# Designing a nanobody against amicyanin

How can a binder grip a surface where acidic, basic and hydrophobic side chains lie side by side? It must cover the greasy parts while finding partners for any polar groups it buries. This is the problem posed by a patch of strands and loops on amicyanin from Rhodospirillales bacterium TMPK1.

Target sequence: MNVKRRTLLLAGAALVAGAATSKAADDTSGDKQVVVIDNHAYLPPDLEVKVGTVVQWVNQDGDEHDVTENKKAFRSPILDKGEEWKRLFDQPGTVEYYCSLHPHMIGKIRVV

Starting nanobody: QVQLQESGGGLVQAGGSLRLSCTASGRTFSTYSMGWFRQAPGKDREFVAAIYWNGGSTDNAGSVKGRFTISRDNAKNTVYLQMNSLKPEDTAVYYCAADRVDLTFLERFVDYWGQGTQVTVSS

All structures here are computed, and every statement about binding is a prediction from a modelled interface, not a measurement. Numbering is sequential along each chain, with no antibody scheme. Mutations are always in the binder, and each variant is compared with the working design, the best so far.

## 1. R108K

Problem: What happens when R108K swaps one positive side chain for another in CDR3?

Solution: The modelled interface holds about level. Arginine forms a salt bridge with target D27, whereas lysine, in a different pose, rests against target G30. That bridge appears dispensable, and the starting sequence remains the working design.

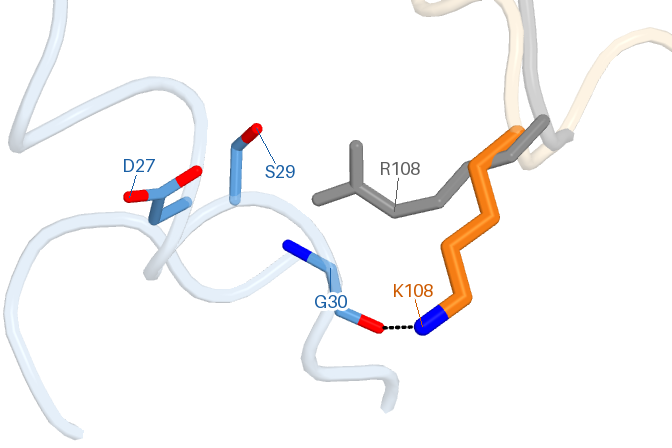
R108K near target D27, S29 and G30, with the old side chain gray, the new one orange and target residues blue. In every panel, a dashed line is a polar contact in that particular model; some don't hold up in repeat predictions, and the text doesn't count them.

## 2. D99E

Problem: Does it matter if D99E lengthens an acidic CDR3 side chain?

Solution: The mutation is predicted to impair binding. Aspartate pairs with target K86 while lying near the like-charged target E84. Glutamate yields no reliable pose, so the cause is uncertain, though its extra reach may suit this arrangement of charges poorly. D99 stays.

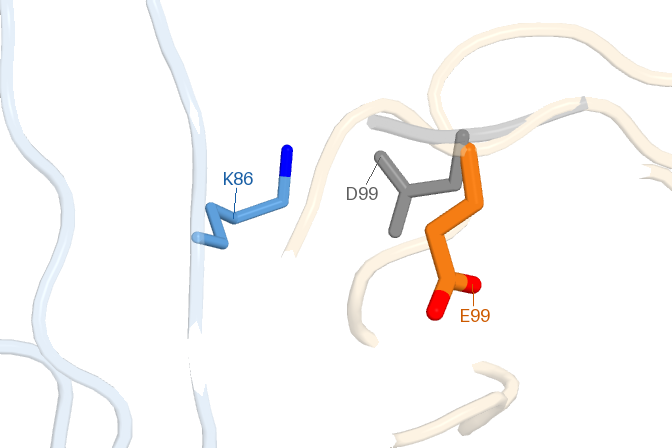
D99E laid onto the earlier design's pose, beside target K86.

## 3. W53T

Problem: How does CDR2 respond to W53T, which replaces a large ring with a small polar group?

Solution: The modelled interface deteriorates. Tryptophan lies against target S76 and P77, and with threonine the binder cannot be placed confidently. Proline stacks well on aromatic faces, so losing the ring is a plausible cause. The mutation is dropped.

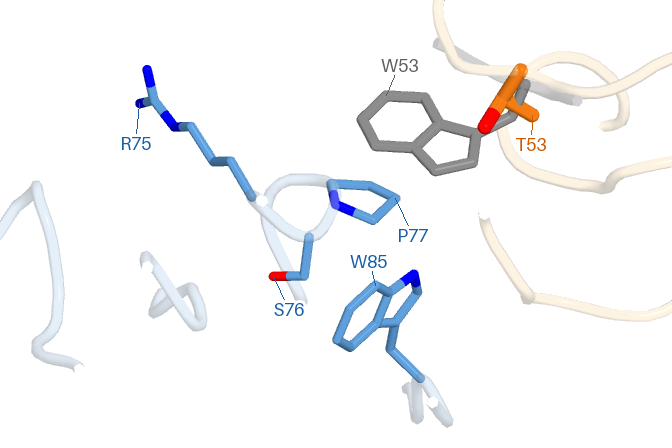
W53T beside target R75, S76, P77 and W85.

## 4. W53Y+L103R

Problem: What follows from W53Y+L103R, a different ring in CDR2 and a new charge in CDR3?

Solution: The modelled interface improves greatly. In a shifted pose, tyrosine keeps tryptophan's packing on target S76 and P77, extends it to target W85, and hydrogen-bonds to W85 and the target R75 backbone. Leucine only grazes target R87, while arginine packs against it despite their like charges and forms a salt bridge with target D90. Either mutation could supply the gain, and both enter the working design.

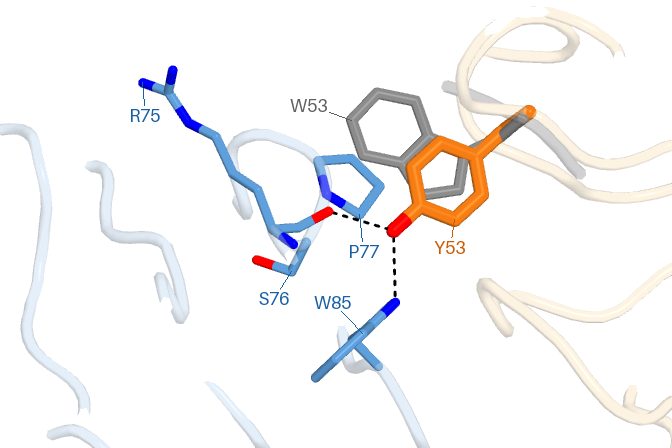
W53Y beside target R75, S76, P77 and W85.

## 5. Y52K

Problem: Can the neighbouring CDR2 position take a charge, as in Y52K?

Solution: Predicted binding is severely impaired. Tyrosine has no persistent target contact, and the lysine variant has no dependable pose, so contacts offer no explanation. Y52 may support its own loop, and it is retained.

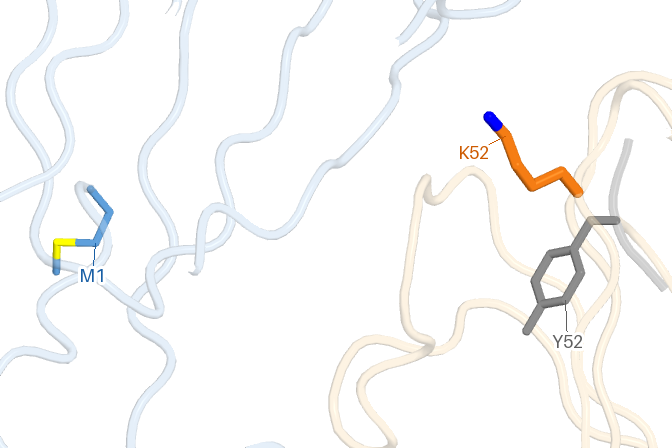
Y52K with target M1.

## 6. Y53V

Problem: What does Y53V do by putting a compact hydrophobic side chain in CDR2?

Solution: The modelled interface deteriorates sharply. Tyrosine's packing and hydrogen bonds disappear, and valine finds no lasting contact. The pose moves and binder N54 takes over bonding to the target R75 backbone, but this apparently cannot replace the ring. Y53 stays.

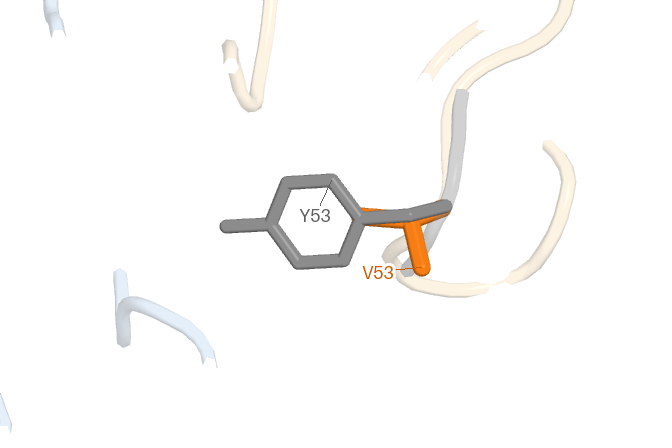
Y53V with the old binder laid onto the new pose, where no target residue is close enough to draw.

## 7. V101T

Problem: How does V101T, similar in shape but more polar, fare in CDR3?

Solution: It is predicted to impair binding. Valine packs against target K86, whereas threonine hydrogen-bonds to that residue's backbone. The pose shifts, and binder R27 gains a salt bridge with target E83. New polar contacts must repay the cost of shedding water, and these may not. Valine is kept.

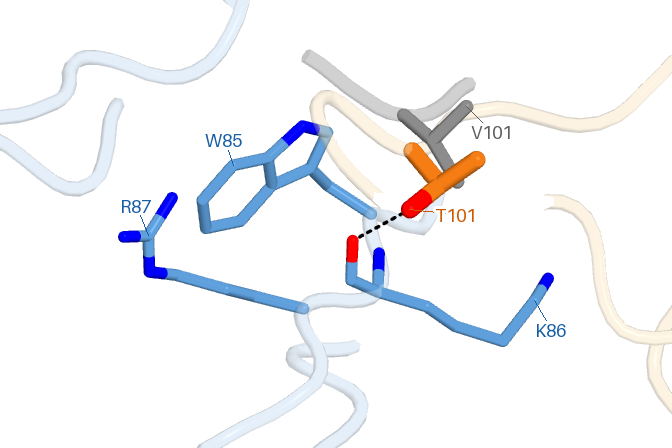
V101T beside target W85, K86 and R87.

## 8. Y52P+Y53N

Problem: What is the effect of replacing adjacent CDR2 tyrosines through Y52P+Y53N?

Solution: The modelled interface deteriorates badly. Position 52 holds no stable contact before or after, and asparagine merely brushes target P77, losing tyrosine's hydrogen bonds and broad packing. Binder D102 gains packing on target R87 as the pose moves. The lost ring at 53 and a proline-constrained loop are both possible causes, and neither mutation is kept.

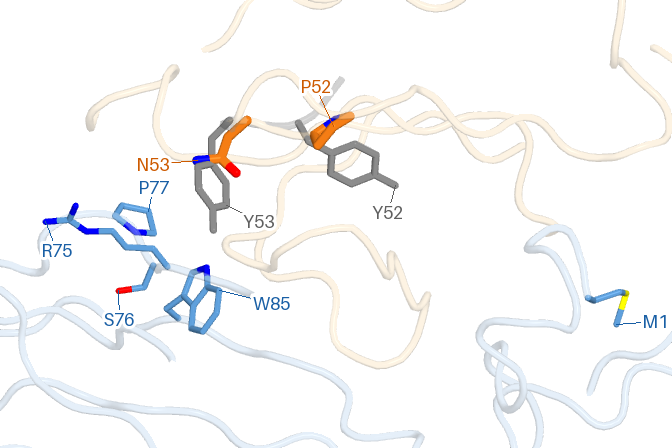
Y52P+Y53N with target M1, R75, S76, P77 and W85.

## 9. T28K

Problem: What comes of adding a positive charge to CDR1 with T28K?

Solution: The mutation is predicted to improve binding. Threonine hardly reaches target E83. With the pose adjusted, lysine lies along E83 and forms salt bridges with it and target D80. A long cationic side chain seems well matched to this acidic patch, and K28 joins the working design.

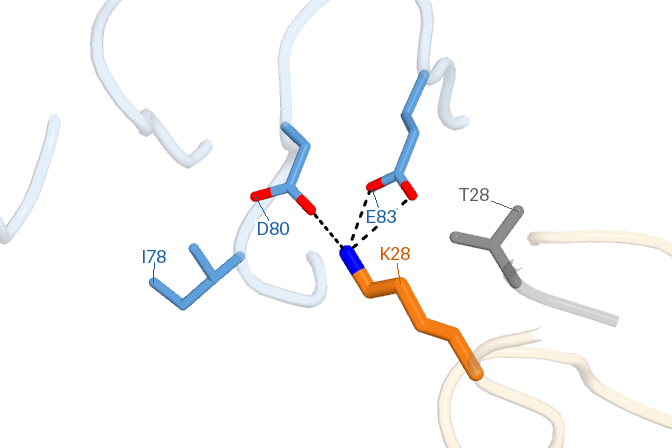
T28K beside target I78, D80 and E83.

## 10. F105I

Problem: Does F105I, from aromatic to branched aliphatic in CDR3, make a difference?

Solution: The modelled interface improves. Neither side chain contacts the target consistently, so the effect is probably indirect. As the pose shifts, binder R100 moves its packing from target E83 to P77, and binder F109 gains a backbone hydrogen bond to target K86. Meanwhile, binder Y53 leaves target S76, and binder R103 loses a hydrogen bond to the target L88 backbone. These trades do not clearly explain the gain, but I105 is carried forward.

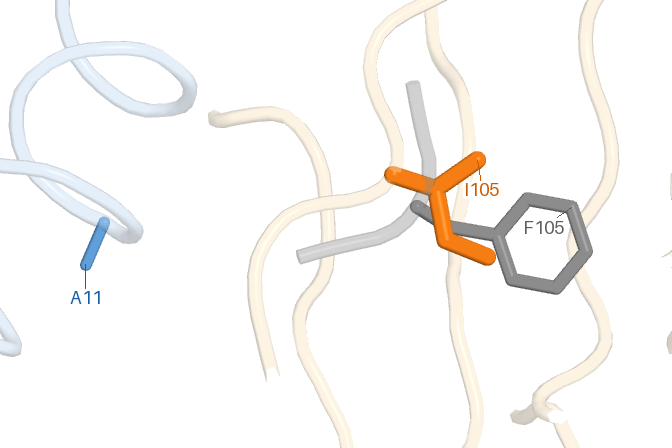
F105I with target A11.

## 11. Y53W+R103G

Problem: What if Y53W+R103G restores the original CDR2 ring and removes a CDR3 side chain?

Solution: The pair is predicted to impair binding strongly. Tryptophan packs on target S76 and P77 but lacks tyrosine's hydrogen bonds and contact with target W85. Glycine gives up arginine's contacts with target R87 and D90, and binder T104 leaves target L88 in the altered pose. The blame cannot be divided, and both mutations are discarded.

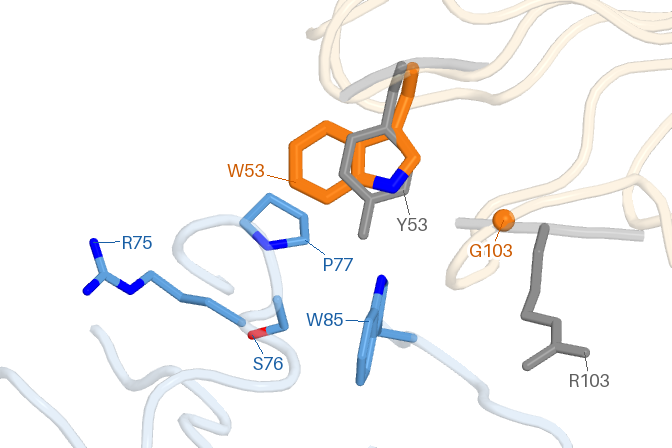
Y53W+R103G near target R75, S76, P77 and W85, with the old binder laid onto the new pose.

## 12. F109W

Problem: How does a larger CDR3 ring, introduced by F109W, behave?

Solution: Predicted binding is essentially unchanged. Like phenylalanine, tryptophan covers target G30, K32 and V54 and keeps the backbone hydrogen bond to target K86, though the pose shifts and packing on K86 is lost. The patch seems to accept either ring, so F109 stays.

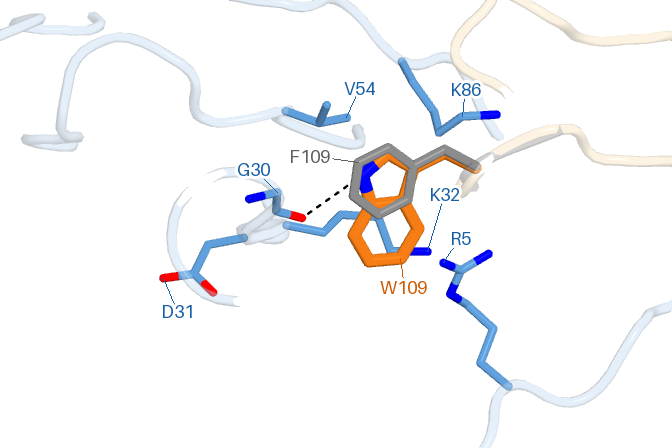
F109W near target G30, K32, V54 and K86, with the old binder laid onto the new pose.

## 13. R100Y

Problem: What happens when R100Y trades a CDR3 charge for a ring?

Solution: The modelled interface deteriorates markedly. Tyrosine keeps the main-chain hydrogen bond with target K86 and packs on target L79, E84 and W85. However, arginine's contact with target P77 and hydrogen bond to the target E84 backbone vanish, and binder Y53 stops packing on W85. These losses appear to outweigh even the salt bridges that binder R27 gains with target D80 and E83 in the shifted pose. R100 remains.

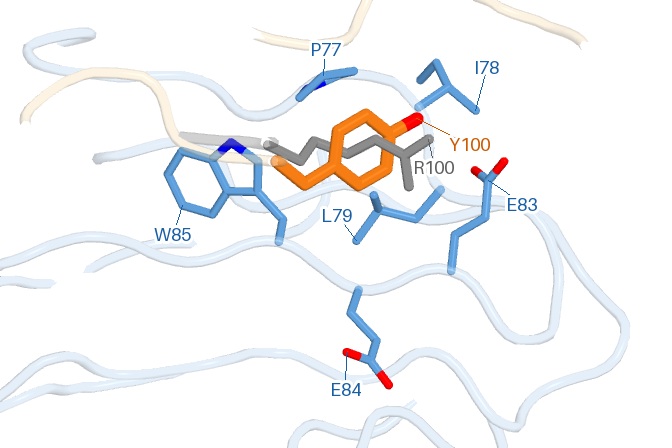
R100Y among target P77, L79, E83, E84 and W85.

## 14. R100K

Problem: How does the same position respond to R100K, which preserves the charge?

Solution: This mutation is predicted to impair binding. Lysine packs on target W85 and retains the main-chain bond with target K86, but it too loses arginine's contacts with target P77 and E84. The pose moves, and binder F109 no longer packs on K86. Arginine's flat, hydrogen-bonding guanidinium group seems to offer more than charge alone, and it is kept.

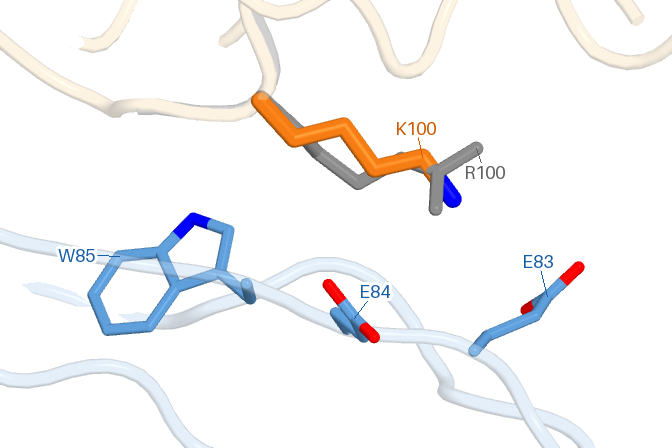
R100K near target E83, E84 and W85, with the old binder laid onto the new pose.

## 15. V101Y+T104F

Problem: What does V101Y+T104F do by adding aromatic bulk to CDR3?

Solution: The modelled interface deteriorates greatly. Tyrosine extends valine's contact with target K86 to V54, R87 and L88, but phenylalanine loses threonine's hold on L88. The pose shifts, costing binder R103 its packing on target R87 and binder F109 its backbone bond to target K86. Either ring may be displacing the loop, and neither is adopted.

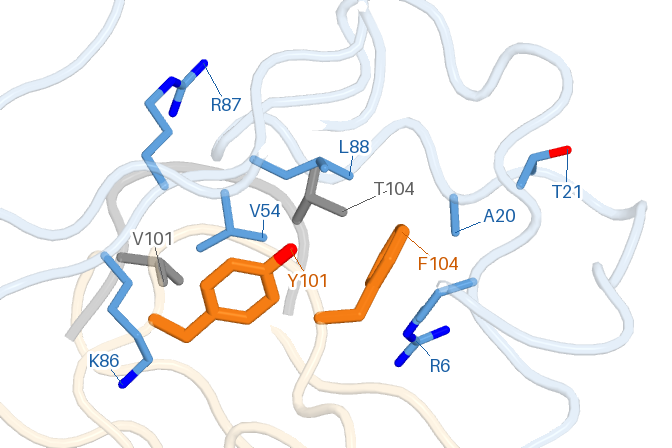
V101Y+T104F with target V54, K86, R87 and L88.

## 16. Y53S

Problem: What is the result of Y53S, which keeps a hydroxyl in CDR2 without the ring?

Solution: Predicted binding is impaired. Serine sustains none of tyrosine's contacts with target R75, P77 and W85, and binder R100 also leaves P77 as the pose changes. The ring probably both provides packing and carries the hydroxyl within reach of its partners. Y53 is retained.

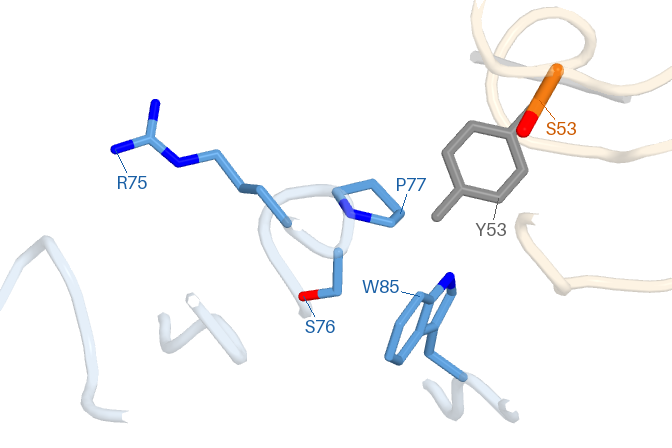
Y53S beside target R75, S76, P77 and W85.

## 17. K28A+R103Y

Problem: How does the binder fare when K28A+R103Y neutralizes charges in CDR1 and CDR3?

Solution: The modelled interface deteriorates steeply, with a shifted pose. Alanine loses lysine's salt bridges to target D80 and E83. Tyrosine still packs on target R87 and hydrogen-bonds to target D90 and the L88 backbone, but cannot reproduce arginine's salt bridge. Lost charge pairing is a likely cause, though each mutation's share is unknown. Both are rejected.

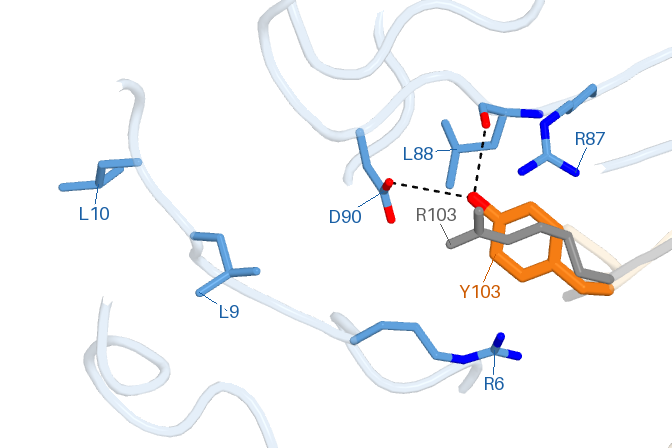
R103Y with target R87, L88 and D90.

## 18. L106P+F109I

Problem: What follows when L106P+F109I places a proline in CDR3 and removes a ring?

Solution: The combination is predicted to impair binding severely. Proline loses leucine's faint contact with target V54 and L88. Isoleucine still packs on target V54 and K86, but lacks phenylalanine's reach to target G30 and K32 and its backbone bond to K86. The pose shifts, bringing binder D99 near the like-charged target E84. Reduced coverage, a reshaped loop or both could be responsible, and the working design stands.

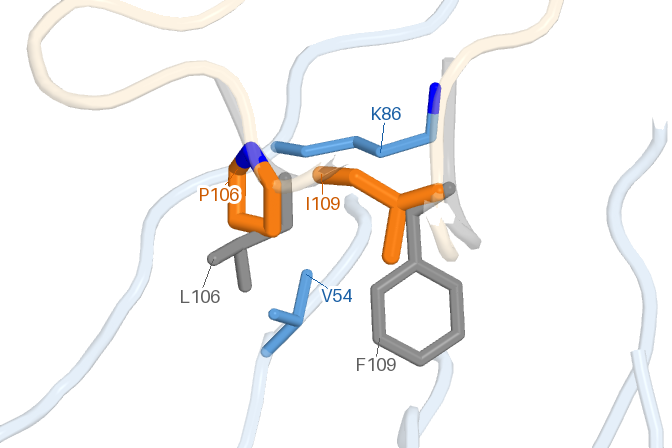
L106P+F109I near target V54 and K86, with the old binder laid onto the new pose.

## What this target wants

The best design overall carries T28K+W53Y+L103R+F105I. Its modelled interface is confident and greatly improved over the start.

Final nanobody: QVQLQESGGGLVQAGGSLRLSCTASGRKFSTYSMGWFRQAPGKDREFVAAIYYNGGSTDNAGSVKGRFTISRDNAKNTVYLQMNSLKPEDTAVYYCAADRVDRTILERFVDYWGQGTQVTVSS

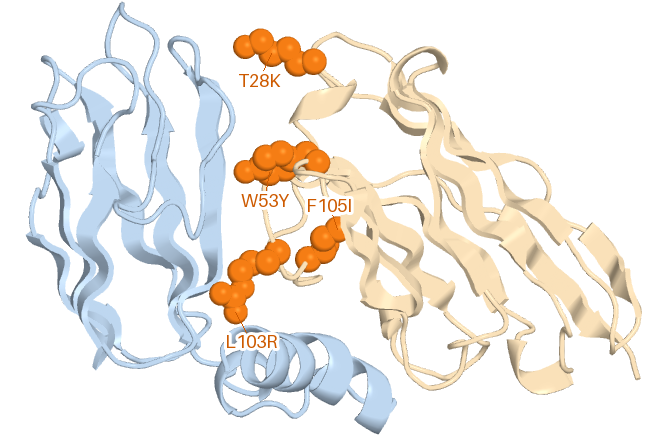
The final complex, with the target pale blue, the binder pale orange and side chains that differ from the start shown as orange spheres.

In CDR1 and CDR2, the predictions favor lysine at binder position 28, facing target D80 and E83, and tyrosine at 53, packing on target P77 and W85 while hydrogen-bonding to W85 and the R75 backbone.

In CDR3, they favor aspartate at 99 for target K86, arginine at 100 for target P77 and the E84 backbone, and valine at 101 against target K86. Arginine at 103 pairs with target D90, although its contribution is never isolated. Position 109 accepts phenylalanine or tryptophan over target G30, K32 and V54, and isoleucine is preferred to phenylalanine at 105 without direct contact. Binder T31, D102, T104 and D111 complete the interface, meeting target P77, R87, L88 and K86 respectively.

The predictions argue against small side chains at binder position 53, lysine at 52, and even the conservative swaps D99E, R100K and V101T. The proline mutations and the added rings at 101 and 104 also fare poorly, though they are tested only in pairs. Above all, the models favor keeping the existing fit, since a new contact often comes at the cost of others nearby.